Q: The target is the hybrid sensor histidine kinase/response regulator from Polaribacter glomeratus, possibly just one domain of it.

Target sequence: MIVLIANAQDFSSKNQLLKFKQFSLTEGLSQSSVLCILQDSKGFLWFGTRDGLNKYDGHTFTSYRYNYKDKNSISNSYIKCLLEDKNGSIWVGTNNGLNKYITQTDNFIRYKGSNIDGSLINNEIWSLAATKTAYIWIGTNEGLEKFNINTGKSKHIVDKTQISTKNQIRSLFVTSNNNLWICNRENITIYNDQKKQPLCCLFEVEKVGYMKAELEFRY

Starting minibinder: MRRSPFRLFVILLDEGNRPTSLFIAETTDRRLLRRNIRALARSGLPLQLFMVRDGQTYQVYERRAAR

Predicted structure:
């Protein structure tokens, strides 16, 4: 439990403290800031950095980096996003491809764009979002993909506004009622498989201090 | 049915911007979550904050150490 991350005096009697569990990171992470983090259903922690993926079991780190001599290594060491699918499998988005972690062999299957039908439209993976189905959403540098975790095939999503199909998809969020919020650099679009509703959510980013608006999700 | 909790991950950074500690808390109380995030952001400590809900992670704040 964190009693004093920010000094207890910064938490007045009006501001109750959350109860934190603490973990030391000094043994295994690279010099890079953490870009993404995931706690999987088995209790492992996963940290994505600019220089590799790290798995932490509470005691030791295992690091995964691109190795040009190993086709089963992660496709790129610049890790941008992490996701656990409905089956408990871990997916890793990188600057050069999507990866499925294979627990049995402690390595990866790579998914990259090619001339083969059903491959990814773009290899720069910015964001991932789970569904409760066999599909996951992939935000790429060139639009939105619907990816089937069983077949390994993706479908590029074309909507009538063409915003989600021609823009860098920086962030994806699936709401509790299964709407997909698609964030690019300029706009937020709400997507449903049968219809689309453009909506701008207020994101207030204070350049100094803290980010305020993204904490106020509406159900 | 009970709503999924928010999880707040706090990563402390040292003077070289290396991650040193991870703190994890859970809550369903959005006001409490917001108050804690604000307090951490105002602390002046070099840190990163991530919020996790329904298997999705969002970085919501970062302050790096000055070099």

A: Every structure and binding effect here is predicted, and none of these binders has been made or tested.

Q: One variant combines Ser21→Met, Phe50→Leu and Gln56→Asp in the binder's strands. Ser21 grazes target Gln22, Phe23 and Leu25, Phe50 rests on target Val34 through Ile37, and Gln56 hydrogen-bonds to the backbone of target Val174. In what direction, if any, does predicted binding move?

A: Sharply downward, and the model cannot place the binder reliably. Leucine may cover the hydrophobic patch less fully than Phe50, but any of the mutations could be responsible. The starting design remains the parent sequence.

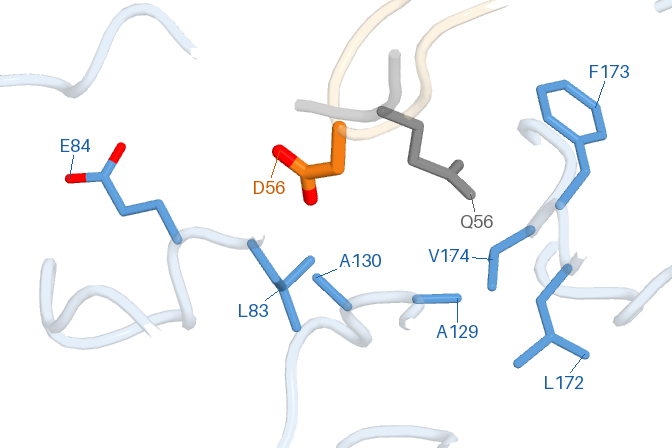
Gln56→Asp is overlaid on the earlier pose near target Leu172, Phe173 and Val174, with the old side chain gray, the new one orange and target residues blue. In every panel, a dashed line is a polar contact in that particular model; a bond that most other predictions lack is treated as absent in the text.

Q: Binder Pro46 sits in a loop with no lasting target contact. What does Pro46→Arg do to predicted affinity?

A: It leaves it about the same. Arginine finds no steady partner either, which probably explains the indifference, although binder Tyr61 loses touch with target Tyr210. The mutation is not kept.

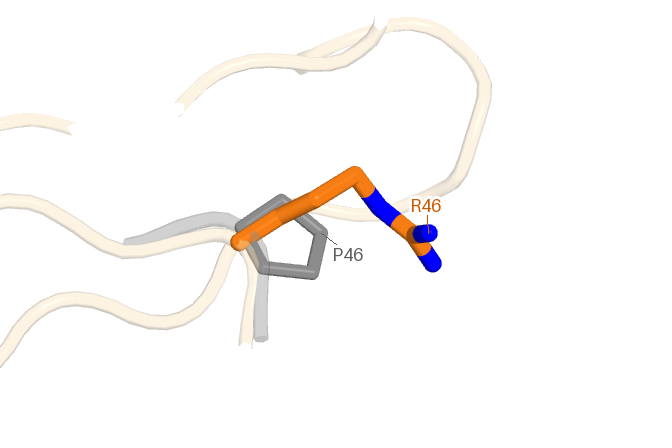
Pro46→Arg is shown with no target residue close enough to draw.

Q: Arg30, in the binder's helix, hydrogen-bonds to the backbone of target Phe217 and leans on Tyr219. Is complex formation predicted to be favoured or disfavoured by Arg30→Pro?

A: Neither, so the parent sequence stays. Proline cannot donate that hydrogen bond but does lie against Phe217, while small contacts shift elsewhere. The arginine's bond appears dispensable.

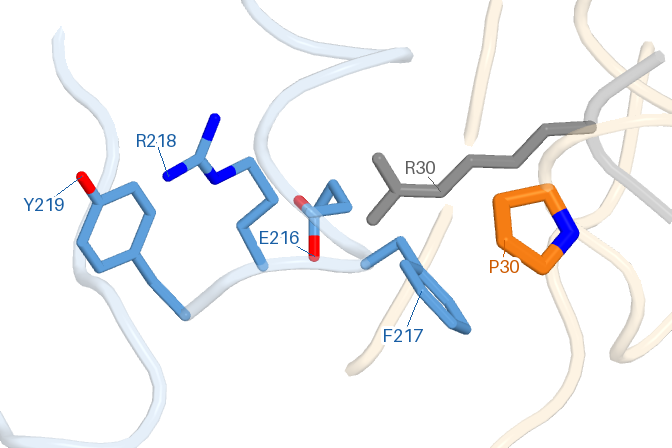
Arg30→Pro is shown beside target Glu216, Phe217, Arg218 and Tyr219.

Q: Ala25, on the binder's second strand, nestles against target Leu18 and Phe20. Rate Ala25→Val in the model: helps, hurts or neutral?

A: It hurts badly and is dropped. No dependable bound arrangement emerges. Valine branches right next to the backbone, so a likely explanation is crowding in a space that fits only a small side chain.

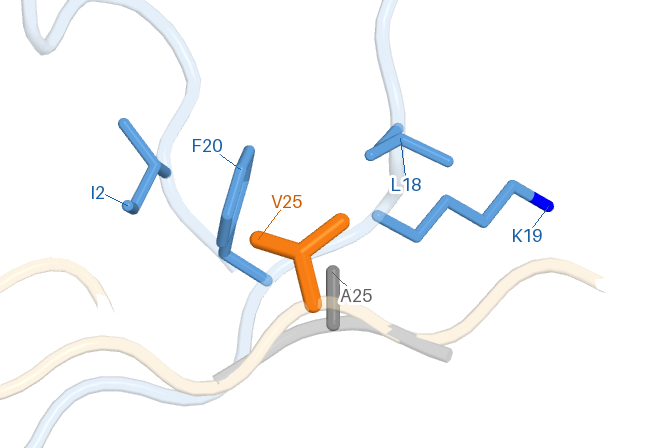
Ala25→Val is overlaid on the earlier pose near target Ile2, Leu18, Lys19 and Phe20.

Q: Another variant carries Leu22→Phe, Phe23→Tyr and Met51→Ile, all in strands. Binder Leu22 pairs its backbone with target Phe23 and touches that residue, Leu25, Ile37 and Phe47. Binder Phe23 meets target Ile2, Phe20 and Gln22, and binder Met51 meets target Phe217. Is the set predicted to be harmful or helpful?

A: Roughly neutral, and it is not carried forward. Binder Phe22 keeps the backbone pairing and trades target Ile37 for Leu45 and Tyr56. Binder Tyr23 stays on target Phe20 and adds a hydrogen bond to Gln22, while binder Ile51 still reaches target Phe217. Some contacts elsewhere disappear, so gains and losses may cancel.

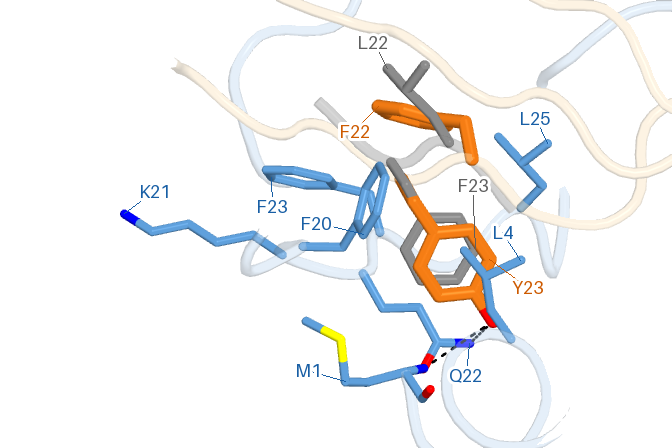
Leu22→Phe and Phe23→Tyr are shown with target Phe20, Gln22, Phe23 and Leu25.

Q: Binder Arg7, on the first strand, hydrogen-bonds to target Gln39, while the binder's helical Arg34 and Ser43 have no regular partners. True or false: a variant with Arg7→Asn, Arg34→Ser and Ser43→Glu is predicted to bind less tightly than the parent sequence.

A: False; predicted binding is roughly equal, and the parent sequence stands. Asn7 only brushes target Gln39, Ser34 touches target Phe217, and Glu43 stays unengaged. The Arg7 bond seems inessential, though the other mutations could mask its loss.

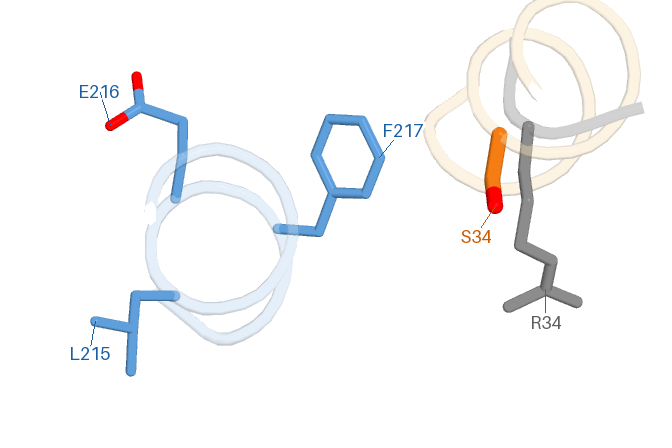
Arg34→Ser is shown near target Leu215, Glu216 and Phe217.

Q: Binder Phe23 lies against target Ile2, Phe20 and Gln22. Which way, if any, does Phe23→Leu move predicted binding?

A: Steeply downward, leaving the binder's placement uncertain, so it is discarded. Leucine is hydrophobic too, but lacks a broad, flat face. Since tyrosine is tolerated in the earlier combination, this spot probably needs an aromatic ring.

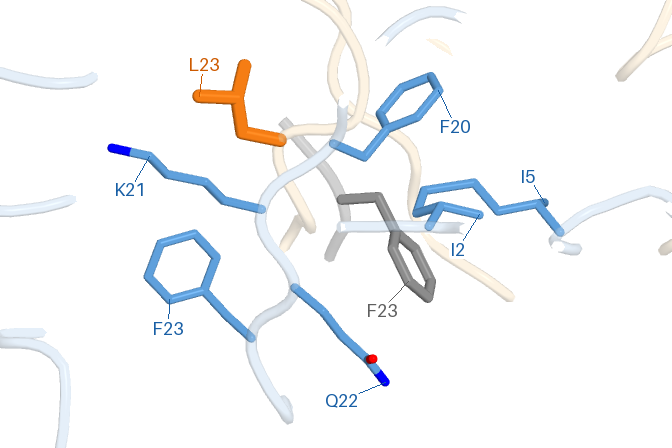
Phe23→Leu is overlaid on the earlier pose among target Ile2, Ile5, Phe20 and Gln22.

Q: And what does Phe23→Glu, replacing the same ring, do to predicted affinity?

A: It reduces it greatly, again without a trustworthy model of the complex, and is set aside. Glutamate removes the ring and brings a charge near hydrophobic target residues. Uncharged leucine fares badly too, so losing the ring may be explanation enough.

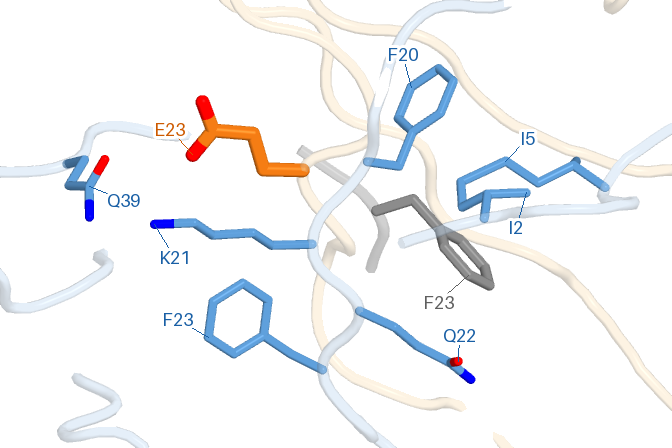
Phe23→Glu is overlaid on the earlier pose among target Ile2, Ile5, Phe20 and Gln22.

Q: Arg53, on the binder's third strand, makes no consistent target contact. Does the model favour or disfavour complex formation with Arg53→Val?

A: It favours it, and this variant becomes the parent sequence. Val53 settles against target Glu216 and binder Phe6 gains target Phe217, though binder Gln56 and Tyr61 lose contacts. Valine suits strands, so it may steady this one while offering a compact surface to the target's terminal helix.

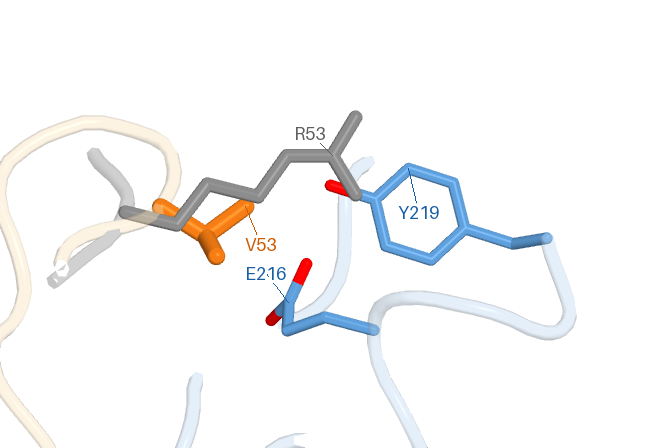
Arg53→Val is shown with target Glu216 and Tyr219.

Q: Now take Phe23→Tyr, Arg35→Glu and Val52→Glu together. In this parent sequence, binder Phe23 touches target Met1, Ile2, Phe20 and Gln22. The binder's helical Arg35 skims target Gln16, and its Val52, on the third strand, has no steady partner. By prediction, does the set help, hurt or do neither?

A: It helps, and all three mutations join the parent sequence. Tyr23 contacts target Leu4, Phe20 and Gln22, hydrogen-bonding to the last. Glu35 only grazes target Phe11 and Asn15, and Glu52 stays free. The added bond is a plausible contributor, but it also appears in the earlier neutral combination, so no single mutation earns the credit.

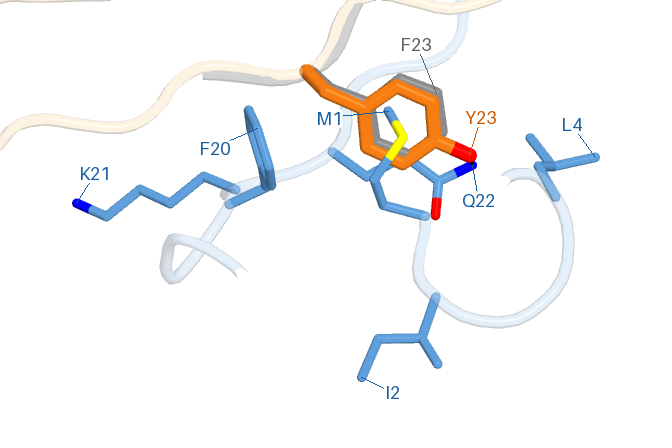
Phe23→Tyr is shown with target Met1, Ile2, Leu4, Phe20 and Gln22.

Q: Phe6, on the binder's first strand, now rests on target Glu216. Is Phe6→Asn expected to be harmful or helpful to the complex?

A: Neither, and phenylalanine stays. Asparagine holds no lasting contact, which suggests that the ring's contact with Glu216 contributes little.

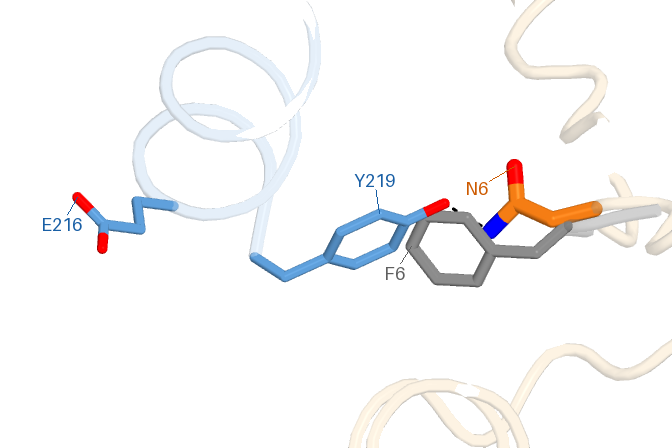
Phe6→Asn is shown near target Glu216 and Tyr219.

Q: Binder Phe9, on the same strand, lies on target Ile37 and Gln39. True or false: the Phe9→Tyr variant is predicted to bind less tightly than the parent sequence.

A: False; they come out about equal, and the mutation is not adopted. Tyrosine keeps that packing and adds a hydrogen bond to the backbone of target Gln39. The bond may merely repay the cost of pulling the hydroxyl away from water.

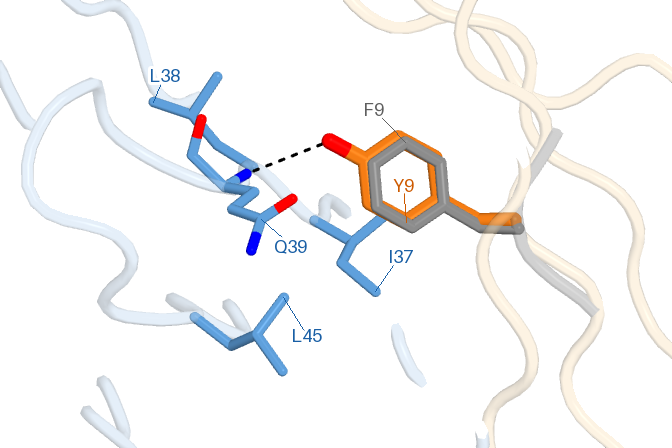
Phe9→Tyr is shown with target Ile37, Leu38, Gln39 and Leu45.

Q: Binder Met1, at the chain's tip, has no stable target contact. Where does Met1→His take predicted binding?

A: It stays put, as does the parent sequence. Histidine is equally unengaged, so this position probably lies outside the working interface.

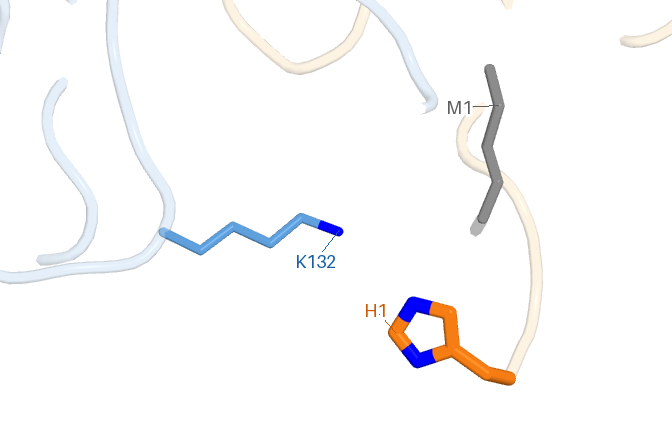
Met1→His is shown near target Lys132, with the old binder overlaid on the new pose.

Q: Binder Arg30 now hydrogen-bonds to the backbones of target Glu216 and Tyr219, and lies against them and Phe217. What does Arg30→Leu do to predicted affinity?

A: It leaves it essentially alone and is not kept. Leucine gives up the bonds and sits on target Ala213, Glu214 and Phe217. Binder Arg3 and Phe6 gain contacts in that region while binder Leu33, Arg34 and Val53 lose some, so this looks like an even trade.

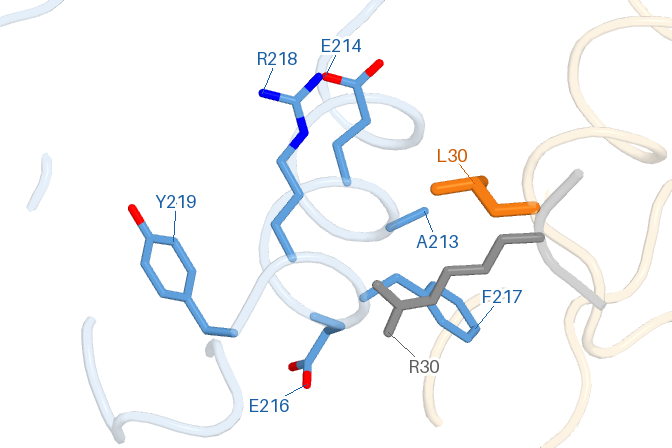
Arg30→Leu is shown with target Ala213, Glu214, Glu216, Phe217 and Tyr219.

Q: Starting from the same arginine and its contacts, is complex formation predicted to be favoured or disfavoured by Arg30→Tyr?

A: Favoured, and the mutation is kept. Tyrosine lies on target Ala213 and Glu214 and hydrogen-bonds to Glu214. Binder Met51 gains target Gly209 and Tyr210, while some contacts with target Glu216 and Phe217 go. Proline and leucine are neutral here, and leucine also reaches Ala213 and Glu214, so the advantage may come from pairing a ring with a hydroxyl that bonds to the glutamate.

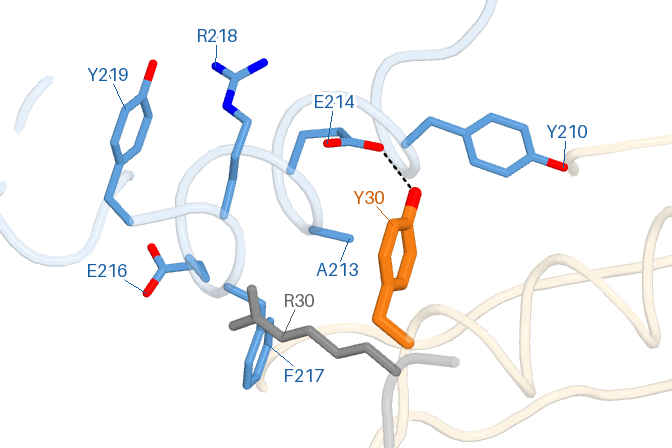
Arg30→Tyr is shown with target Tyr210, Ala213, Glu214, Glu216 and Phe217.

Q: Which design is best overall?

A: That variant, carrying Phe23→Tyr, Arg30→Tyr, Arg35→Glu, Val52→Glu and Arg53→Val. It is predicted to bind far better than the starting design, and its interface is modelled with confidence.

Final sequence: MRRSPFRLFVILLDEGNRPTSLYIAETTDYRLLRENIRALARSGLPLQLFMEVDGQTYQVYERRAAR

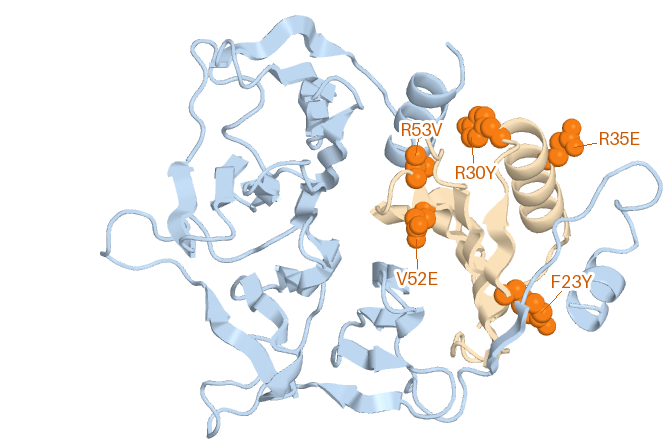
The whole final complex shows the target in pale blue and the binder in pale orange, with side chains that differ from the start as orange spheres.

Q: What does this target want from a binder?

A: The predictions favour a strand that pairs with the target's backbone, with binder Thr20, Leu22 and Ile24 bonding to target Leu25, Phe23 and Lys21. On that strand they favour a hydrophobic side chain at position 22, an aromatic ring at 23 and a small residue at 25, the last two against target Phe20. Binder Phe9 and Phe50 cover target Ile37, though Phe50 is never varied alone.

Against the target's terminal helix, they favour tyrosine at binder position 30, bonding to target Glu214, and compact valine at 53, which ends up on target Lys212 and Ala213. Binder positions 1, 6 and 46 tolerate the substitutions tried.

The changes to avoid, by these predictions, are leucine or glutamate at 23, valine at 25, and the combination of Ser21→Met, Phe50→Leu and Gln56→Asp.